# Reshaping a minibinder against a DUF86 protein

We start with a helical minibinder of 90 residues, which lays its second and third helices against a DUF86 domain-containing protein from Bacteroidales.

Here is the starting design: GAANDAEIARELEELADDIARASSSEPARDLVEFLRAFAEWLEAVSANPGLDPDNVAGAYGIRVRFALREFDALGDEEFKERFRRIVAKR

And here is the target, possibly one domain of the full protein: MREEIRNVGRLEHMLQAINVLLEYRDKYSETDIKNDPILFFGFAKHIEIIGEAAYKLTLEYKAQHKEAPWAPIEKMRHILVHGYYKIDKDSVMQVLKEDIEPLKPIIQKLFDEELEKHKDEI

A model of the two together, with the target as the first chain:
């Protein structure tokens, strides 16, 4: 499978995780998310999935699409662990509250374009 | 607005240089790298008028908020306030 085709799947994985985060954010209060360890780690894990998928995009692709905030997105890979510091729940909640929604239209546009470009090979 | 992007990028580089002179800690090195990448990105998007301005604004906001969280790890409120003044120029 060509590396460029794999970028379509990575963008799709990012959108899937984004959509899960936005749907489930609407089902629970911030207090519920912060204080339930299963909910909290479920949200944090999906944030990490976004970062991991972006990290796996080819360097050429990211260089051609600078409109996306690749550096911050890739830092999401480490949202649960940052250096020697323990989990910062406030950082997880801030990303969930403020960064996921504006990310969606950016990644959606990129996914739609890549899917269309490669649709005959998928 | 976007008319100030070159000034913002220059000031982000200067801030990164000042932080690097003030500290060699891991949080400082991470933040310096992030700020330099932010400045480089801002110059690149300023040179490309074909980009969707709403998506550029969204990406700008995401970068600002990630930087502010990195400043919290550094623990230097004067550098953080300087960063805020710089990015508010957009």
């Amino acid at each position: 499978m060509r590396e460029e085709i794999r970028n379509v799947g990575r963008l799709e994985h990012m959108l899937q995780a984004i959509n899960v985060l936005l749907e489930y954010r609407d089902k629970y209060s911030e207090t519920d998310i912060k204080n339930d360890p299963i909910l909290f780690f479920g949200f944090a894990k999906h944030i990490e999935i976004i970062g991991e998928a972006a990290y796996k995009l080819t360097l050429e692709y990211k260089a051609q699409h600078k409109e996306a905030p690749w550096a911050p997105i890739e830092k999401m890979r480490h949202i649960l662990v940052h250096g020697y510091y323990k989990i910062d729940k406030d950082s997880v909640m801030q990303v969930l509250k403020e960064d996921i929604e504006p990310l969606k239209p950016i990644i959606q546009k990129l996914f739609d374009e890549e899917l269309e470009k490669h649709k005959d090979e998928i | 607005g976007a008319a100030n992007d070159a000034e913002i990028a220059r000031e982000l580089e200067e801030l990164a240089d000042d932080i690097a002179r003030a500290s060699s800690s891991e949080p400082a090195r991470d933040l310096v790298e992030f700020l330099r990448a932010f400045a480089e990105w801002l110059e690149a998007v300023s040179a490309n008028p074909g980009l969707d301005p709403d998506n550029v604004a969204g990406a700008y906001g995401i970068r600002v908020r990630f930087a502010l969280r990195e400043f919290d790890a550094l623990g230097d409120e004067e550098f953080k306030e300087r960063f805020r003044r710089i990015v508010a120029k957009r």

Every structure and outcome we discuss is a computed prediction, and none has been confirmed by experiment.

Helix 3 of the binder makes most of the contact. Its Ile62 and Phe66 cover a largely nonpolar target patch that includes Pro69, Pro72, Met76, Val95 and Leu103. Beside them, binder Arg65 and Arg69 form salt bridges with target Asp99, and binder Glu70 pairs with target Lys75. From helix 2, Phe34 joins the packing, while Trp41 and Ala44 meet a target loop at Lys66. Each new design is compared with the best so far, which we call the baseline.

## A73P

In terms of predicted binding, A73P is a large step backward from the baseline. Binder Ala73 has no lasting contact with the target, yet with proline there, the binder cannot be placed reliably. Proline lacks the backbone hydrogen that a helix uses, so it probably disturbs helix 3.

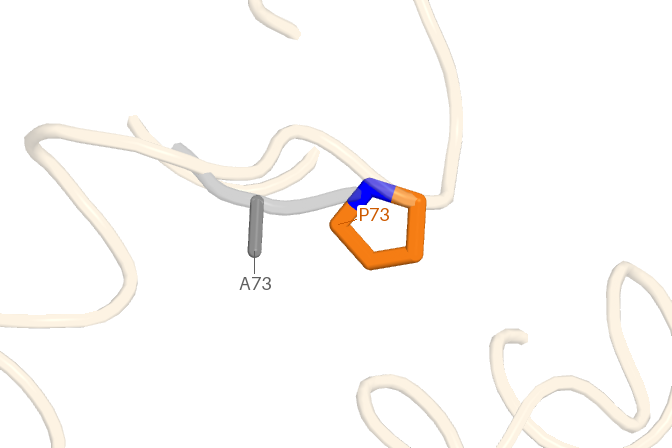
A73P is laid onto the earlier design's pose, with the old side chain gray and the new one orange; target residues, blue in the close-ups, are too distant to appear here. Here and below, any dashes link polar atoms that lie close in one sampled model; the text counts only contacts that most of the models share.

## E70L

With E70L, modelled binding comes out far weaker than for the baseline. Leucine cannot keep the salt bridge from helix 3 to target Lys75, and no dependable arrangement of the complex emerges. The cause could be the lost charge, the added nonpolar bulk, or both.

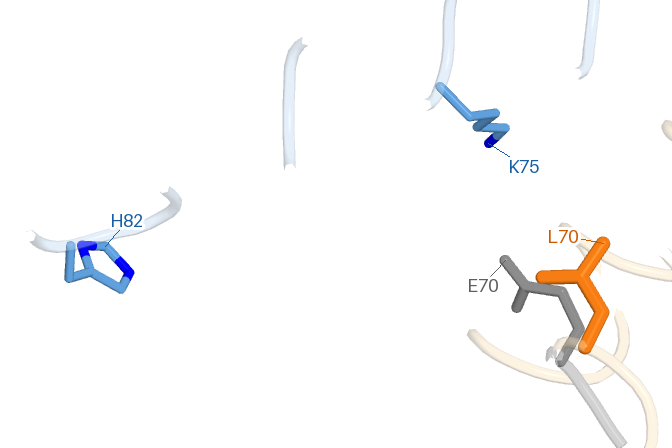
E70L is shown with target Lys75 and His82.

## L51P, R65N and F66L

As a variant of the baseline, the design with L51P, R65N and F66L is predicted to be a much weaker binder. In the baseline, the binder's loop residue Leu51 rests on target Glu67, Arg65 holds target Glu98 and Asp99, and Phe66 covers the nonpolar patch. After the mutations the binder's position is uncertain, and we cannot divide the blame among them.

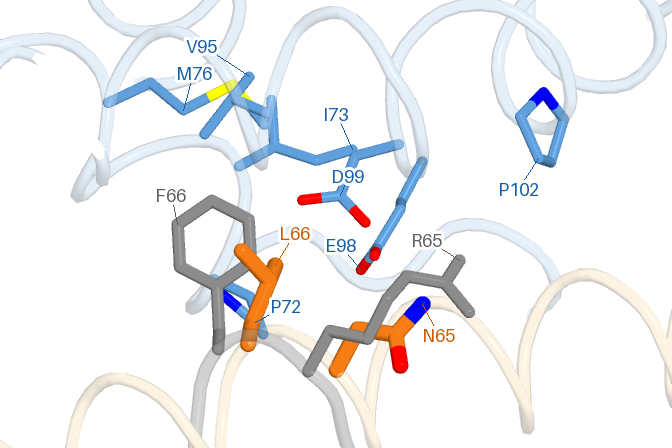
F66L and R65N appear among target residues including Pro72, Met76, Val95, Glu98 and Asp99.

## D30E, D54E and G58K

In terms of predicted binding, the combination of D30E, D54E and G58K is an improvement over the baseline. On helix 3, Gly58 only grazes target Pro102 and Ile106, whereas Lys58 lies against Pro102 and Pro105. Binder Arg69 also gains a salt bridge to target Glu98.

Lysine's long hydrocarbon stem suits proline rings, and binder positions 30 and 54 make no consistent contact before or after. That makes G58K the likeliest contributor, though no design isolates it. We carry all three mutations forward.

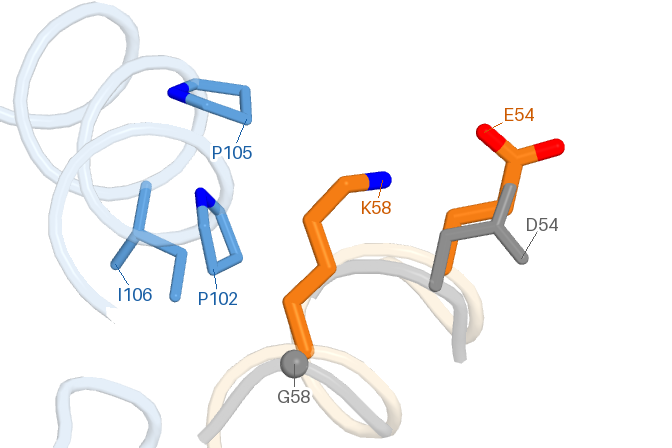
G58K and D54E are shown with target Pro102, Pro105 and Ile106.

## E70L on the new baseline

With E70L, computed binding again comes out far weaker than for the baseline. This time we can read the contacts: the salt bridge to target Lys75 disappears, and Leu70 finds no steady partner. Binder Ile62 picks up packing against target Asp99, which evidently does not compensate.

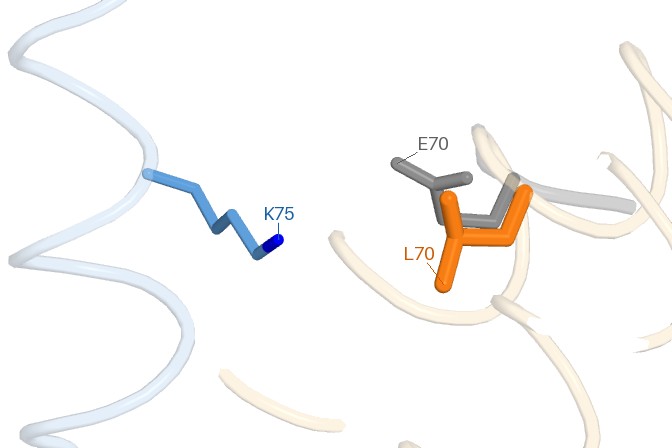
E70L is shown with target Lys75.

## A44L

As a variant of the baseline, A44L is expected to bind the target much more weakly. Alanine and leucine at this helix 2 position both touch target Lys66, so the contacts do not explain the loss. Perhaps there is too little room beside the loop for a larger side chain.

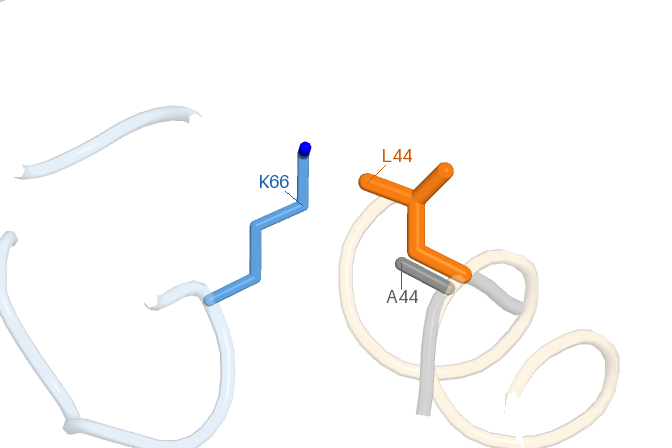
A44L appears beside target Lys66.

## N4T

In terms of predicted binding, N4T is neither a gain nor a loss. The position is on the binder's first helix, and neither asparagine nor threonine engages the target there. We keep Asn4.

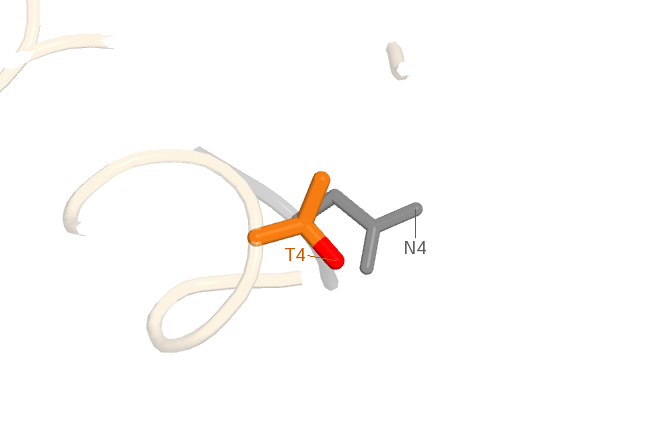
N4T is shown with no target residue near enough to draw.

## R63L, R65I and F66M

With R63L, R65I and F66M, modelled binding comes out far weaker than for the baseline. These helix 3 mutations replace the arginine lying on target Pro69 and Pro72, the arginine holding target Glu98 and Asp99, and the aromatic ring on the central patch. The binder no longer has a well-defined placement. Losing both charge pairing and ring packing is a plausible cause, but the individual effects are unknown.

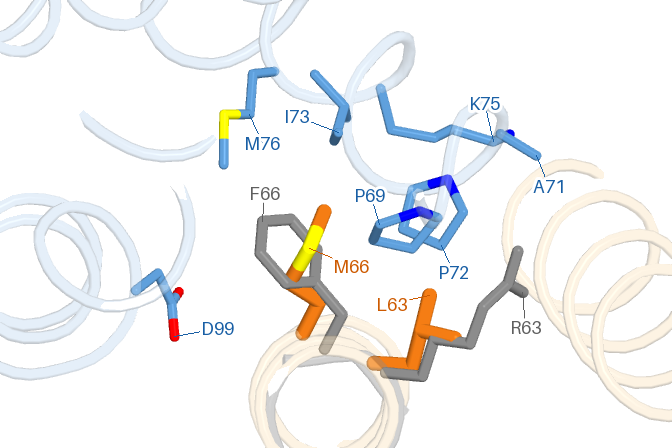
F66M and R63L appear among target residues including Pro69, Pro72, Lys75, Met76 and Asp99.

## E40W

As a variant of the baseline, E40W is a much weaker binder in the prediction. Glu40, on helix 2, has no regular partner in this baseline. Tryptophan reaches target Lys66, but binder Phe66 loses its packing against target Asp99. A bulky addition at the edge may be shifting the fit at the centre.

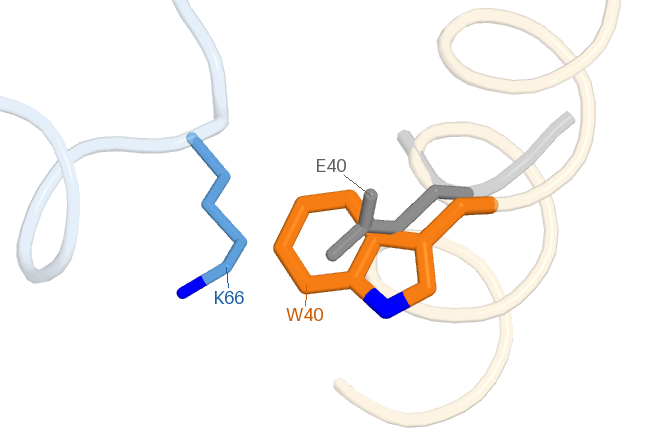
E40W is shown with target Lys66.

## F34H, N55W and R65K

In terms of computed binding, the combination of F34H, N55W and R65K is a large step backward. Beforehand, binder Phe34 covers target Ala71, Pro72 and Lys75, Asn55 touches target Ile106, and Arg65 bonds to the target's Glu98 backbone and Asp99 side chain. Afterward, the complex is too uncertain to assign contacts. Histidine is more polar, tryptophan much larger, and lysine less versatile in hydrogen bonding than the residues they replace, so any of them could matter.

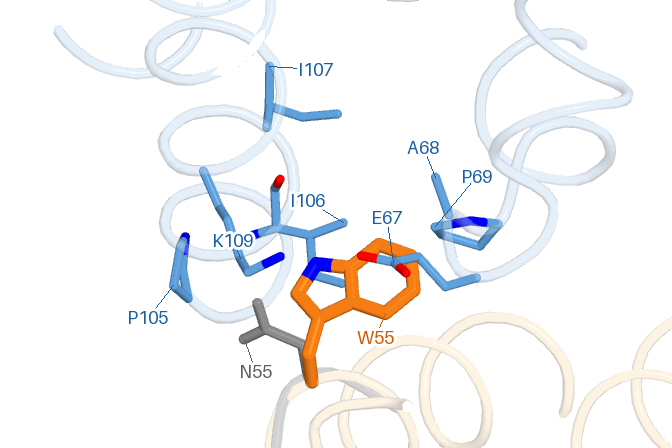
N55W is laid onto the earlier design's pose, near target residues including Glu67, Pro69, Pro105, Ile106 and Lys109.

## A59I

With A59I, predicted binding comes out far weaker than for the baseline. Ala59 on helix 3 sits against target Pro69, and isoleucine keeps that contact while adding Ile106. Binder Glu30 and Arg69 also gain contacts, with target Lys75 and Ser91 respectively. However, binder Trp41 and Ala44 both let go of target Lys66. The branched side chain may wedge helix 2 away from the target loop, so new contacts need not mean a better fit.

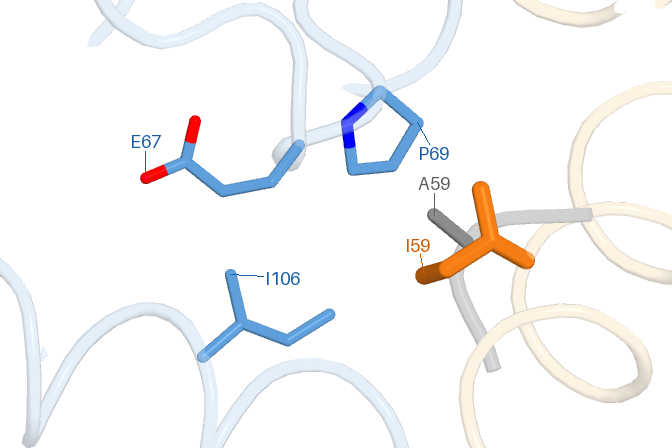
A59I appears with target Glu67, Pro69 and Ile106.

## W41F

As a variant of the baseline, W41F is predicted to be a stronger binder. Trp41 on helix 2 leans on target Lys66 and donates a hydrogen bond to its backbone. Phenylalanine gives up that bond and rests against target Glu67 instead. Meanwhile, binder Asn55 reaches target Pro105, and binder Arg63 gains a hydrogen bond to the backbone of target Ala68. The smaller ring may let the surfaces settle together more comfortably. Phe41 joins the baseline.

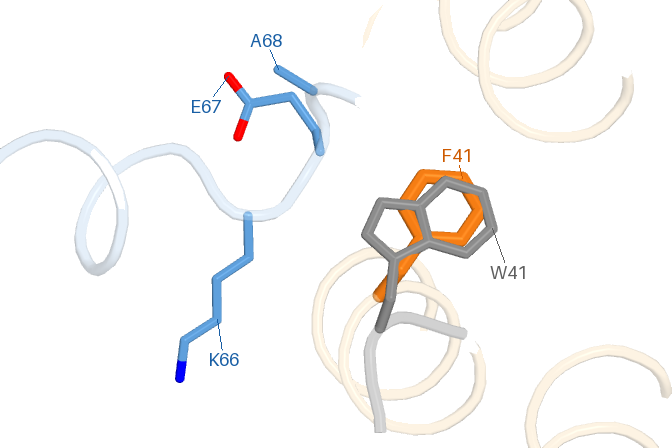
W41F is shown with target Lys66, Glu67 and Ala68.

## R63Y

In terms of modelled binding, R63Y is an improvement over the baseline. Tyrosine at this helix 3 position loses arginine's hydrogen bond to target Ala68, but keeps the packing on Pro69 and Pro72 and extends it to Ala71. Aromatic rings fit well against prolines, so this nonpolar stretch probably suits tyrosine better than a charged side chain. We carry Tyr63 forward.

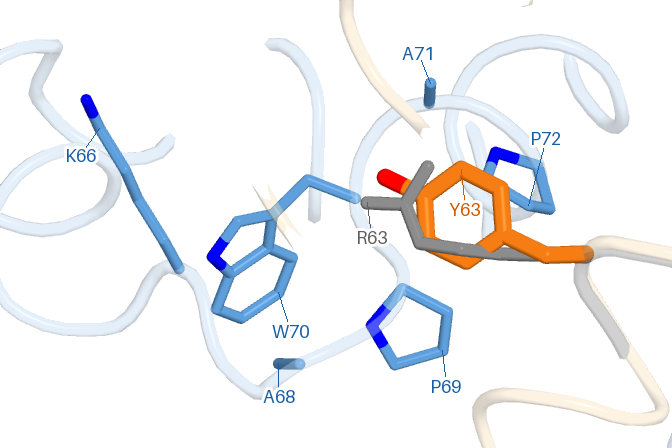
R63Y appears among target residues including Ala68, Pro69, Ala71 and Pro72.

## E30Q

With E30Q, computed binding comes out about equal to the baseline. In the current baseline, Glu30 on helix 2 forms a salt bridge with target Lys75, which neutral glutamine only brushes. The bridge seems to add little, perhaps because binder Glu70 also pairs with that lysine. Glu30 stays.

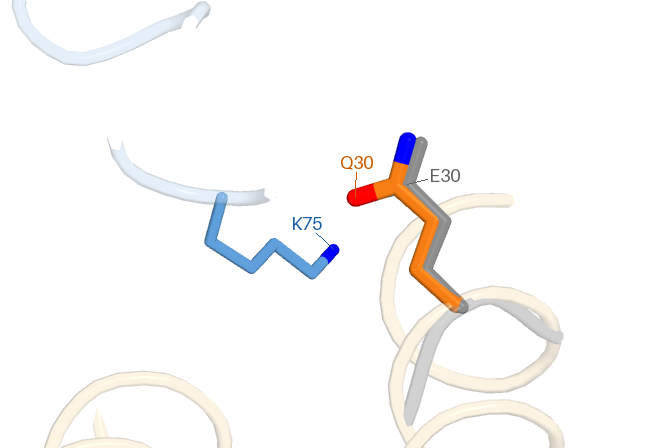
E30Q is shown with target Lys75.

## R69L

As a variant of the baseline, R69L is expected to bind about equally well. Arg69 on helix 3 makes a hydrogen bond to target Gln94 and a salt bridge to Asp99, while leucine merely skims Ser91 and Gln94. Binder Ile62 gains packing on target Asp99, which may offset the loss, and binder Arg65 remains available to pair with that charge. We keep Arg69.

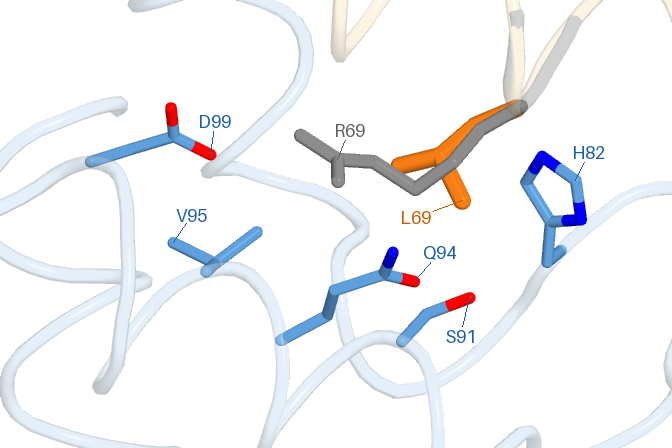
R69L appears with target His82, Ser91, Gln94, Val95 and Asp99.

## E40D

In terms of predicted binding, E40D neither gains nor loses ground. Binder Glu40 by now has a salt bridge to target Lys66, and the shorter aspartate does not sustain it. Since the bridge appears dispensable, the earlier loss with tryptophan more likely reflects added bulk. The baseline is unchanged.

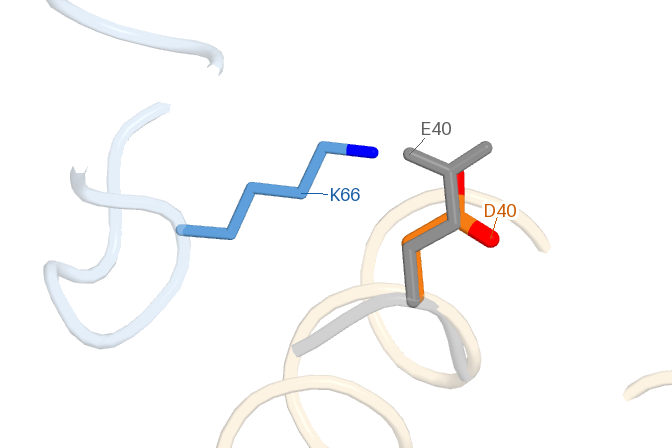
E40D is shown with target Lys66.

## E70S

With E70S, modelled binding comes out roughly level with the baseline. Binder Glu70 both packs against target Lys75 and pairs with its charge, while serine hardly reaches it. So a lost salt bridge alone is an unlikely explanation for the E70L results. The site may tolerate a small polar residue better than a larger nonpolar one, or the newer baseline, where binder Glu30 also meets Lys75, may be more forgiving. We retain Glu70.

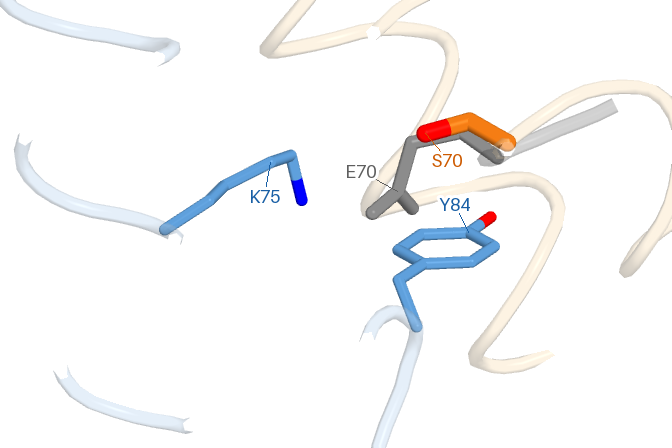
E70S appears with target Lys75 and Tyr84.

## Y63F

As a variant of the baseline, Y63F is predicted to be an equally effective binder. Removing the hydroxyl drops the contact with target Ala71, but the ring stays on Pro69 and Pro72. This suggests that the ring supplies the benefit at this position. Tyr63 remains.

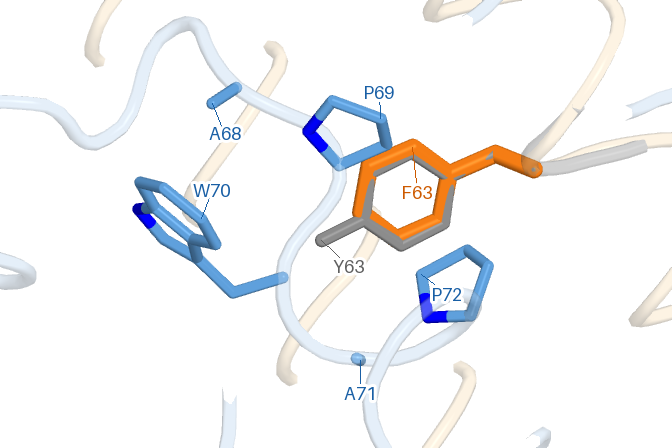
Y63F is shown with target Ala68, Pro69, Trp70, Ala71 and Pro72.

## F41Y

In terms of computed binding, F41Y is neither a gain nor a loss relative to the baseline. Either ring rests against target Glu67, and the added hydroxyl finds no new partner. Ring size seems to matter more here than hydrogen bonding, and we keep Phe41.

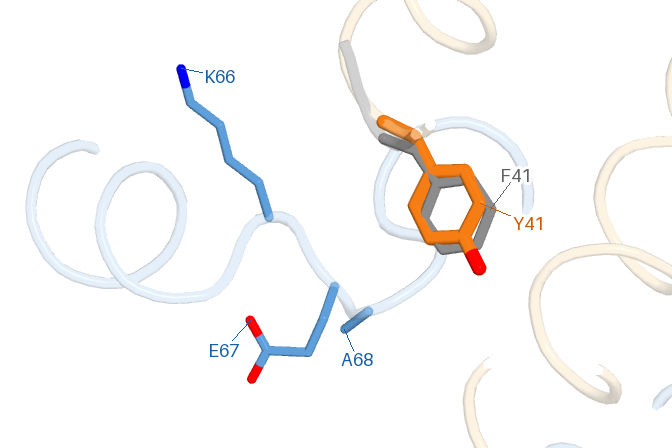
F41Y appears with target Lys66, Glu67 and Ala68.

## The final design and what the target wants

The best design overall carries D30E, W41F, D54E, G58K and R63Y. Its predicted binding is far stronger than that of the starting design, and its interface is modelled with confidence.

Here is its sequence: GAANDAEIARELEELADDIARASSSEPARELVEFLRAFAEFLEAVSANPGLDPENVAKAYGIYVRFALREFDALGDEEFKERFRRIVAKR

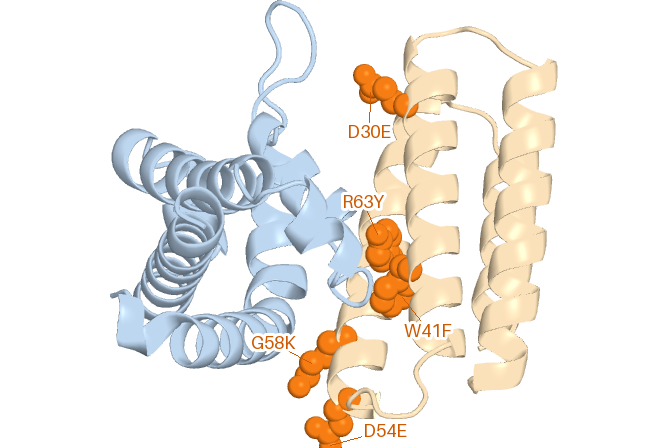
The whole final complex shows the target in pale blue and the binder in pale orange, with side chains that differ from the start as orange spheres.

The predictions favor a binder that covers the target's proline-rich surface with closely fitted nonpolar groups. Helix 3 carries that interface through Ile62, Phe66 and a tyrosine or phenylalanine at 63, supported by Phe34 on helix 2. Binder Lys58 extends the packing to target Pro102 and Pro105, and binder Arg65 holds target Glu98 and Asp99. For positions 34, 58, 65 and 66, the evidence comes from contacts and combined mutations, and for 62 from contacts alone.

Along the target loop, the predictions favor phenylalanine or tyrosine over tryptophan at binder position 41, and small side chains at 44 and 59. The salt bridges from binder positions 30, 40, 69 and 70 can each be given up singly in the final design at little predicted cost. What they argue against is extra bulk at 40, 44 or 59, leucine at 70 on the baselines tested, proline at 73, and replacing Arg65 together with other interface residues.